# Fitting a nanobody to prefoldin subunit 6

How does a protein grip a surface where charged and oily groups lie side by side? Our target, probable prefoldin subunit 6 from Neocopepoda, offers a glutamate-bearing helix beside a strand edge, and polar groups buried there need partners to replace the water they lose. Every structure and binding outcome here is computed, not measured.

Target: MNAVEKLQKEFQESAEKLQTIQKDYSKALADRQTLDSQLNENRQVKEELDRAPKDCKIYKLIGPALVTQDLTEAKANVEKRIDYISGELKRKDDYLKALDKKQNEASEKMVEVQQKLQKMRSA

Starting nanobody: QVQLQESGGGLVQPGGSLRLSCAASGTDYKMNVAGWYRQAPGKERELVASILGGILIKYAESVEGRFTISRDNVKNTLYLQMNSLKPEDTAMYYCRDSSSGSWGQGTQVTVSS

Backbone model:
Amino acid sequence: MNAVEKLQKEFQESAEKLQTIQKDYSKALADRQTLDSQLNENRQVKEELDRAPKDCKIYKLIGPALVTQDLTEAKANVEKRIDYISGELKRKDDYLKALDKKQNEASEKMVEVQQKLQKMRSA
Amino acid sequence: QVQLQESGGGLVQPGGSLRLSCAASGTDYKMNVAGWYRQAPGKERELVASILGGILIKYAESVEGRFTISRDNVKNTLYLQMNSLKPEDTAMYYCRDSSSGSWGQGTQVTVSS
Repeated sequence: MNAVEKLQKEFQESAEKLQTIQKDYSKALADRQTLDSQLNENRQVKEELDRAPKDCKIYKLIGPALVTQDLTEAKANVEKRIDYISGELKRKDDYLKALDKKQNEASEKMVEVQQKLQKMRSA
Repeated sequence: QVQLQESGGGLVQPGGSLRLSCAASGTDYKMNVAGWYRQAPGKERELVASILGGILIKYAESVEGRFTISRDNVKNTLYLQMNSLKPEDTAMYYCRDSSSGSWGQGTQVTVSS
């Protein structure tokens, strides 16, 4: 009686943990997709700046106004953004790997508890 | 894959204005790094104007102050407003999306008295 109730509680706790992990994984995956899109865009901006003729006029949009932008500074700023986003992607990938490990552990525990419950009902 | 379609070209007198449009299909919002290029007979294709990530804008010196590039993200359309047109602006104008590397078919602009 107490043994069956204990196992049922453990199963429910593992299922709730797994549901939380799956929710966190979905959120992190969406964040990663956003970071990846931002990285690709900034790499394209860098390529276009690298191809710009020296006499090309470059402007930065600040509110409704266009302000002259130095080409060298524009390149340096985009490179800093690329580096930052690349670091955030690595953090997100590491986090996703950790969630995957936790998901596997929770799933294995649910199977283990289910098997114990099944043996008790078959006996 | 992005498909680009230019429109709005034509024949106009010196000092006139034209507005070019470039509609993108196949992707909704990938024209964040895009621009206009032109090629006159016997010349190489050259940059006219580009939008770079929504914050930076690039203009060729020859069109600065006369042409304005803009984008409508809802319609996924790139525009080039061309004012004070000169005979030297006569060319085939092409839209390019840098992310996909796609080019449009081109639209002819002819400035002649």

Numbering runs sequentially along each chain, not by an antibody scheme, and residues are the nanobody's unless marked as the target's. Each round mutates the reference, the best design so far, and only improvements carry forward.

## Round 1

In CDR2, G54 grazes target L61, and I55 pairs with its backbone. Do G54→P and I55→D strengthen, weaken or preserve binding?

They strengthen it, by this estimate, and both enter the reference. D55 keeps the backbone bond, meets target K60 and forms a salt bridge with target R81. Proline may stiffen the loop, but neither mutation is tested alone.

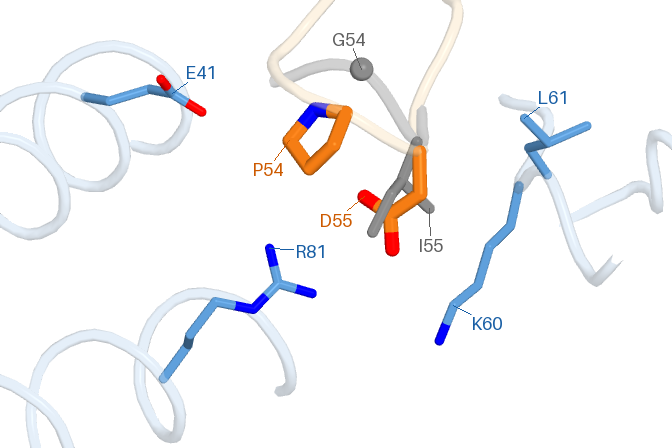
G54→P and I55→D appear with target E41, K60, L61 and R81 (old side chains gray, new orange, target blue). In every panel, a dashed line is a polar contact in that particular model; the text goes by what most predictions agree on, which may be fewer bonds.

## Round 2

N32 in CDR1 hydrogen-bonds to target E41; R96 in CDR3 salt-bridges to target E48. Your verdict on N32→L with R96→K?

Very detrimental, the prediction says. Both bonds vanish, and releasing two glutamates at once may be the cost.

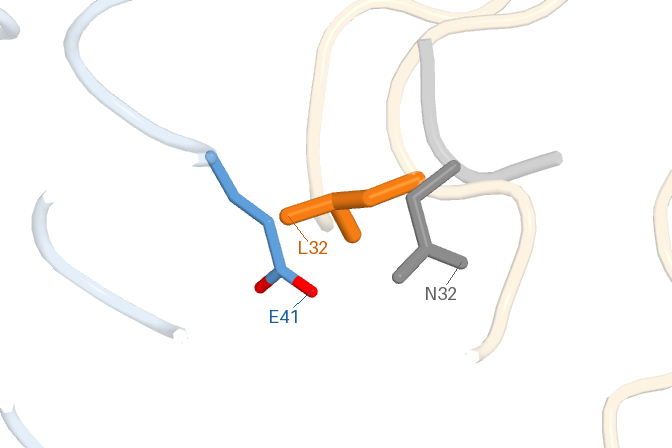
N32→L is shown with target E41.

## Round 3

L56 rests against target K60, while Y59 contacts target K57 and Y59. With L56→V and Y59→W, which way would binding move?

Far downward, as modelled. W59 keeps those contacts, but V56 only brushes its neighbours, suggesting valine is too short.

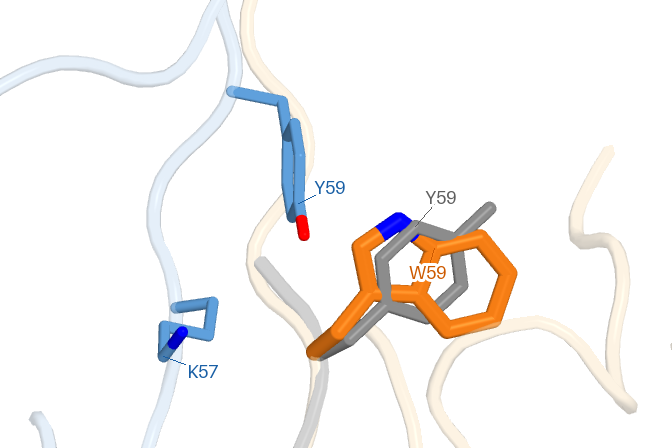
Y59→W is shown with target K57 and Y59.

## Round 4

L52 nestles against target V45, E48 and L49; G53 skims the same helix. What do you expect from L52→F and G53→R?

Much weaker predicted binding. No reliable pose emerges, so crowding by the larger side chains is only a guess.

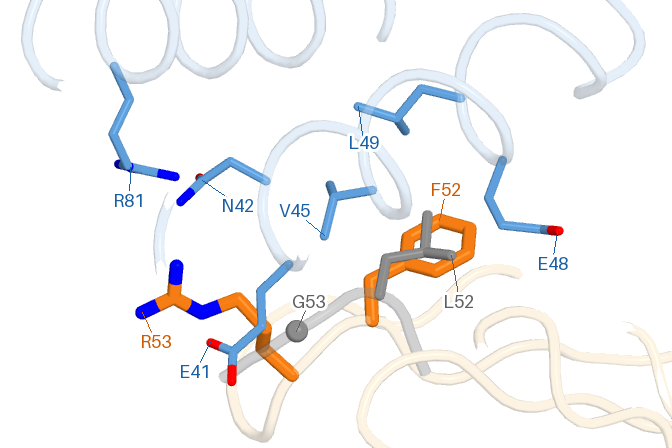
L52→F and G53→R appear with target E41, V45, E48 and L49.

## Round 5

Return to N32 and R96, partners of target E41 and E48. How do you judge N32→Q with R96→T?

Detrimental, by prediction. Q32 touches target E41 without a hydrogen bond, and T96 makes no lasting contact. Again the double loss may matter.

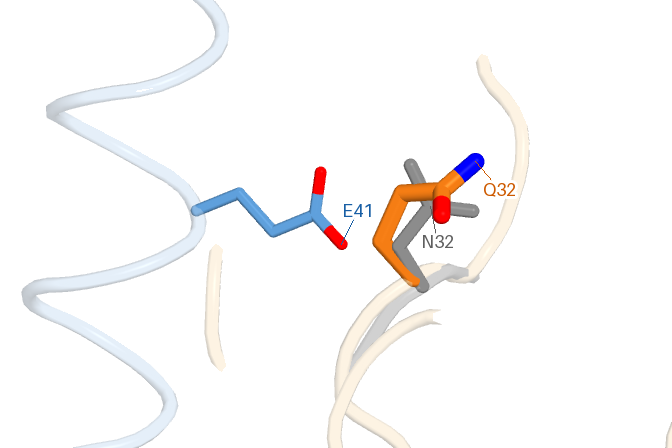
N32→Q is shown with target E41.

## Round 6

K58 forms a salt bridge, and S98 a hydrogen bond, with target E48. Where would K58→Y and S98→N send binding?

Downward, as computed. Y58 leaves the glutamate and lies against target P53 and C56. N98 still bonds to target E48 but also presses against it, perhaps fitting less comfortably.

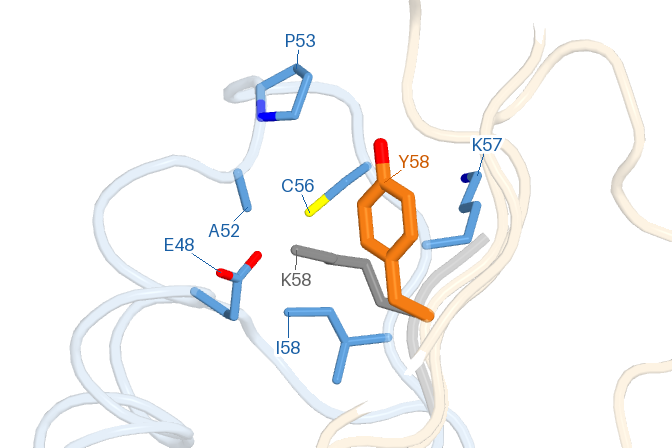
K58→Y appears with target E48, P53 and C56.

## Round 7

G53 skims target E41 and V45, and D55 pairs with target R81. Do G53→Y and D55→T strengthen, weaken or preserve binding?

They weaken it greatly, by this estimate. T55 loses the salt bridge, while Y53 hardly engages the target and may strain a turn suited to glycine.

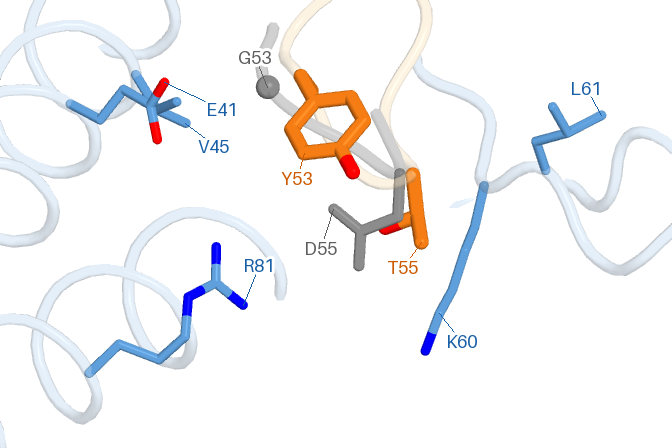
G53→Y and D55→T appear with target V45, K60 and R81.

## Round 8

K58 and S98 both still hold target E48. Your verdict on K58→H with S98→E?

Very detrimental, as modelled. E98 puts an acid beside target E48, which loses its salt bridges to positions 58 and 96. Repulsion plausibly contributes.

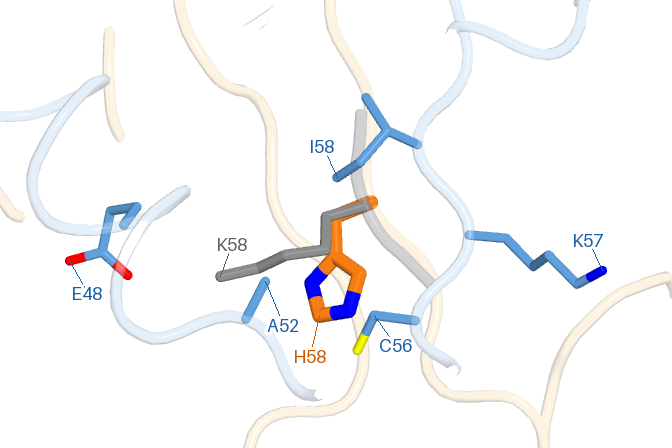
K58→H appears with target E48, C56 and I58.

## Round 9

L52 and G53 face target V45, while D55 reaches target R81. Which way would binding go with L52→S, G53→V and D55→M?

Sharply downward, the prediction says, with no trustworthy pose. Giving up both leucine's oily surface and aspartate's charge could explain it.

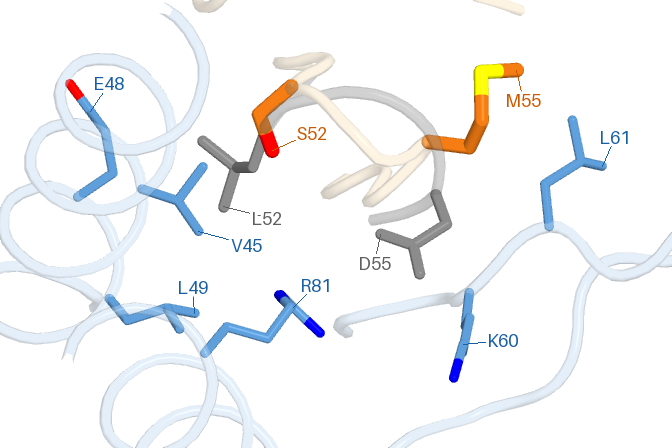
L52→S and D55→M appear with target V45, L49 and R81.

## Round 10

N32 bonds to target E41, S98 bonds to target E48, and S99 scarcely reaches target Q44. What is your estimate for N32→T, S98→A and S99→M?

Stronger predicted binding, and all three join the reference. T32 keeps the hydrogen bond, A98 tucks against target Q44 and E48, and M99 lies across target N40, E41 and Q44. Added packing probably helps, since even polar side chains have carbon stems to cover.

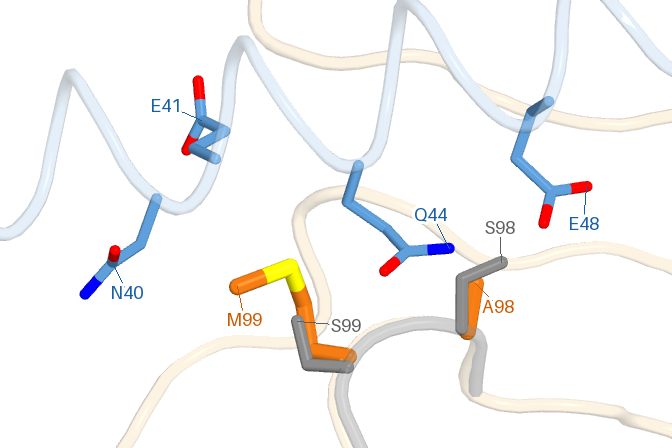
S98→A and S99→M appear with target N40, E41, Q44 and E48.

## Round 11

Y59 lies against target Y59, and M99 covers the target helix. How do you judge Y59→W with M99→N?

Detrimental, as computed. W59 retains its contacts, but N99 only grazes target Q44. Lost helix packing is a likely cause, though tryptophan may share the blame.

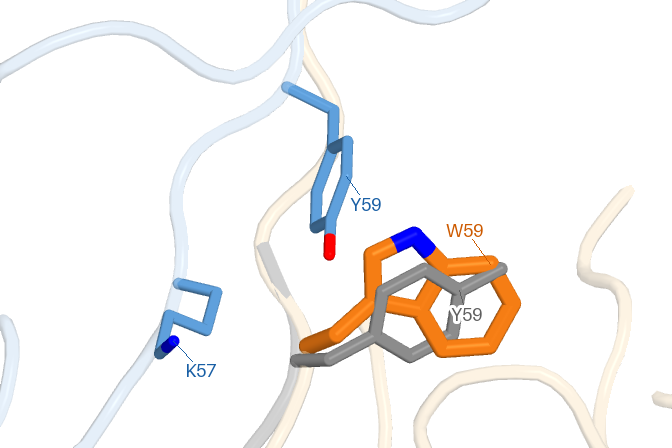
Y59→W is shown with target K57 and Y59.

## Round 12

D55 sits by target K60 and R81, and Y59 by target Y59. Where would D55→F and Y59→D take binding?

Downward, by prediction. The backbone bonds survive, but F55 meets target R81 without a complementary charge, and framework E64 loses target K57 and Y59. Either loss could matter.

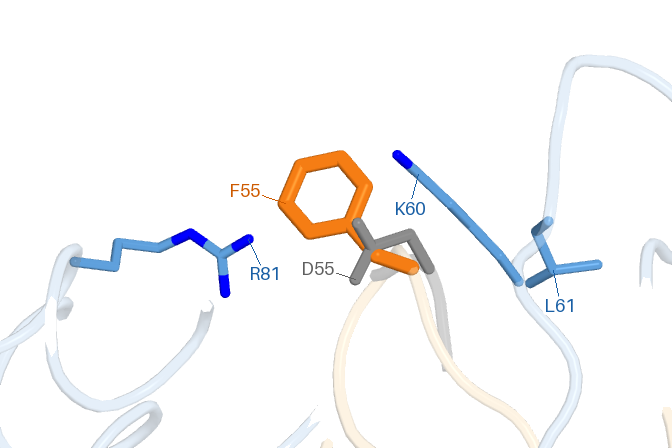
D55→F appears with target K60, L61 and R81.

## Round 13

V33 touches target Q44; D55 and L56 touch target K60. Do V33→I, D55→E and L56→D strengthen, weaken or preserve binding?

They weaken it greatly, by this estimate. Replacing a packing leucine with an acid is suspect, but without a dependable pose, contacts cannot settle it.

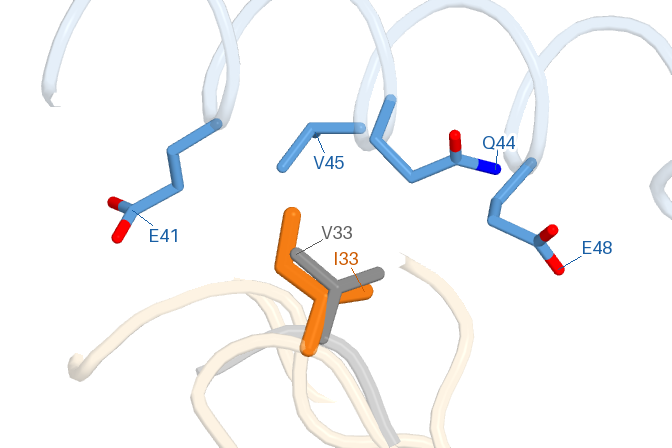
V33→I, laid onto the earlier design's pose, appears with target E41, Q44, V45 and E48.

## Round 14

T32 bonds to target E41, I57 contacts target Y59 and L66, and K58 pairs with target E48. Your verdict on T32→D, I57→R and K58→R?

About neutral, as modelled, so the reference stands. Both arginines preserve the old contacts. D32 trades its hydrogen bond for an unfavorable meeting of acids, perhaps offset by new framework contacts with target D55 and C56.

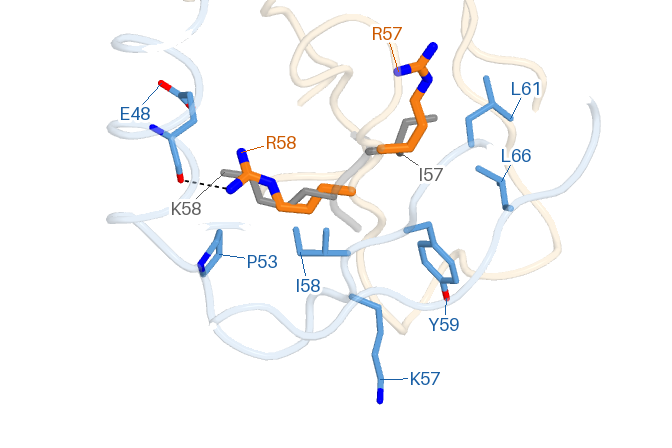
I57→R and K58→R appear with target E48, Y59 and L66.

## Round 15

Y29 has no lasting target contact; K58 bonds to target E48 and touches target C56 and I58. Which way would Y29→K and K58→I move binding?

Upward, the prediction says, and both are kept. I58 rests against target I58, while K29 makes no stable contact. The lysine's salt bridge is evidently dispensable. Isoleucine may suit the strand and be easier to bury, but contacts alone do not explain the gain.

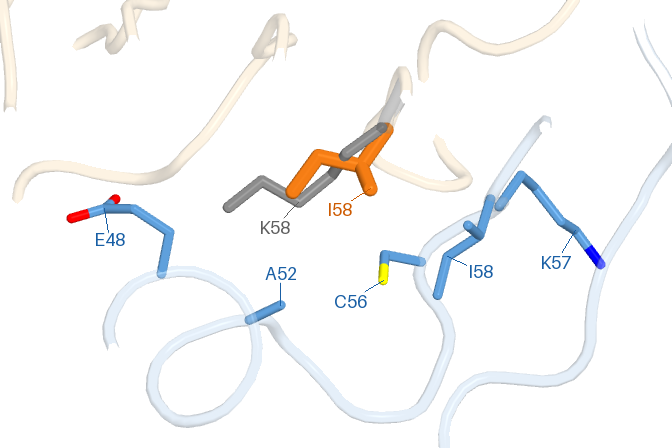
K58→I appears with target E48, C56 and I58.

## Round 16

L52 covers target V45, E48 and L49; Y59 meets target Y59. What do you expect from L52→R and Y59→F?

Much weaker predicted binding. F59 keeps its contacts, while R52 gains a salt bridge to target E48 but loses target L49. A charge probably suits this oily patch poorly.

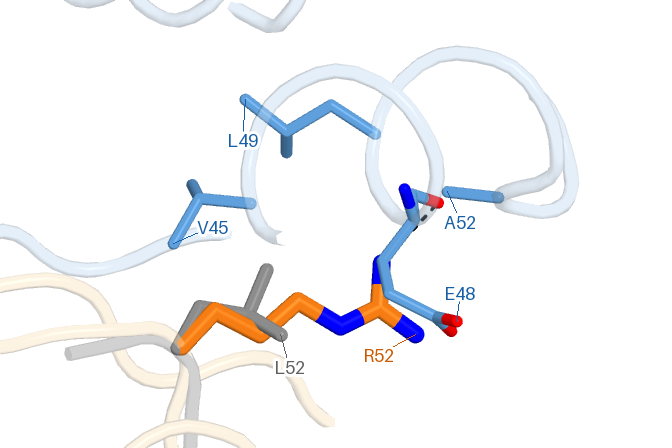
L52→R appears with target V45, E48 and L49.

## Round 17

P54 brushes target E41 and L61, and I57 pairs with the backbone of target Y59. How do you judge P54→L with I57→P?

Very detrimental, as computed. L54 loses contact, and L56 shifts off target K60. P57 retains a backbone bond, but proline lacks an amide hydrogen and may distort the strand pairing.

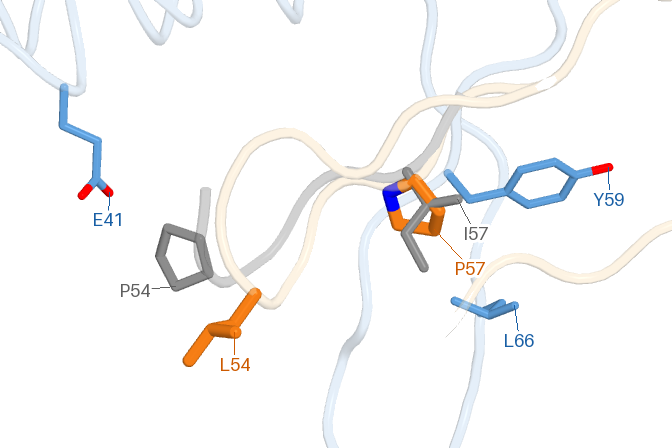
P54→L and I57→P appear with target E41, Y59 and L66.

## Round 18

T32 hydrogen-bonds to target E41, and I57 to target Y59. Where would T32→N and I57→T send binding?

Probably nowhere: the prediction stays about flat. Both bonds persist, presumably because asparagine is also a donor and position 57 bonds through its backbone.

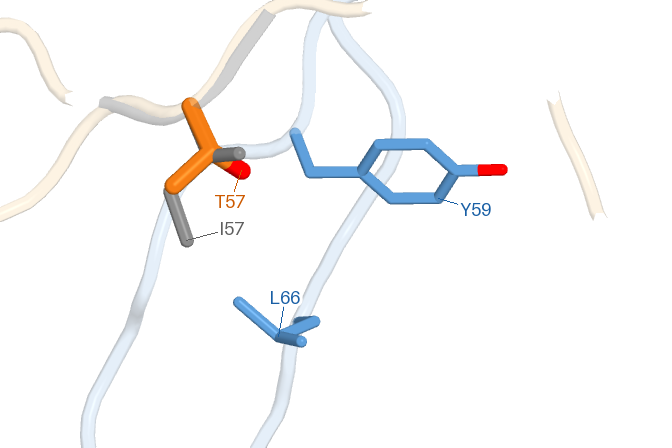
I57→T appears with target Y59 and L66.

## Round 19

I57 pairs with target Y59; R96 bridges to target E48 near target R51. Do I57→E and R96→K strengthen, weaken or preserve binding?

They roughly preserve it, by this estimate. E57 keeps the backbone bond and touches target L66. K96 loses the salt bridge, which seems affordable here, perhaps because T32, A98 and M99 hold the helix.

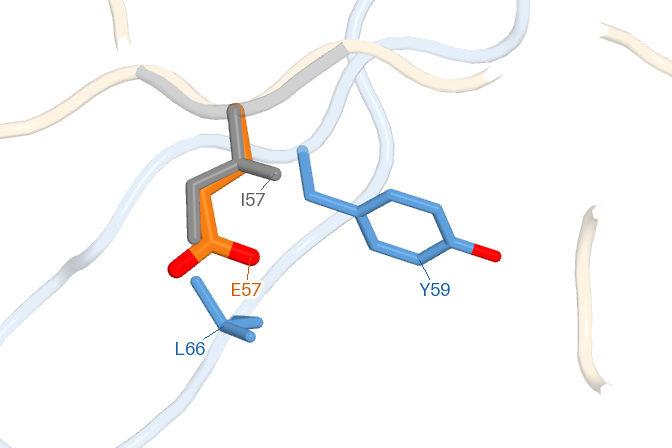
I57→E appears with target Y59 and L66.

## What this target wants

The best design comes from round 15 and is predicted to bind far better than the start. It carries Y29→K, N32→T, G54→P, I55→D, K58→I, S98→A and S99→M.

Final nanobody: QVQLQESGGGLVQPGGSLRLSCAASGTDKKMTVAGWYRQAPGKERELVASILGPDLIIYAESVEGRFTISRDNVKNTLYLQMNSLKPEDTAMYYCRDAMSGSWGQGTQVTVSS

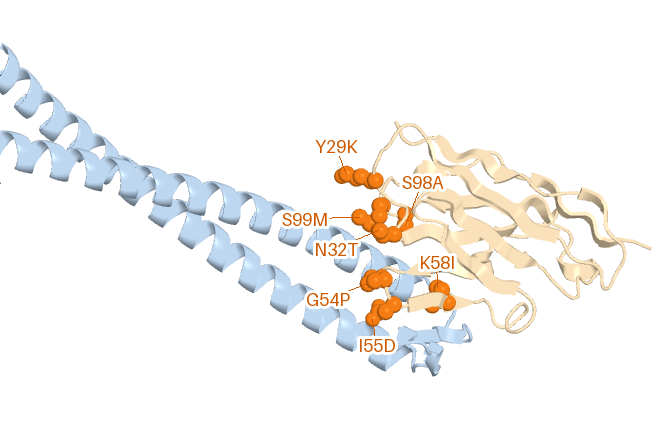
The final complex shows the target in pale blue and the nanobody in pale orange, with mutated side chains as orange spheres.

The predictions favor a CDR2 that pairs with the target strand through the backbones of residues 55, 57 and 59. They favor leucine at 52 and 56, glycine and proline at 53 and 54, isoleucine at 58 and tyrosine at 59. Aspartate is preferred at 55, although its salt bridge is absent from the confidently modelled final interface. Position 57 accepts oily, polar or charged side chains.

Along the target helix, they favor a small hydrogen-bond donor at 32, alanine at 98 and a long nonpolar side chain at 99. They disfavor designs that replace L52, enlarge G53, shorten L56, put proline at 57 or an acid at 98, or drop the bonds from 32 and 96 together. Because mutations always come in groups here, each preference remains an inference.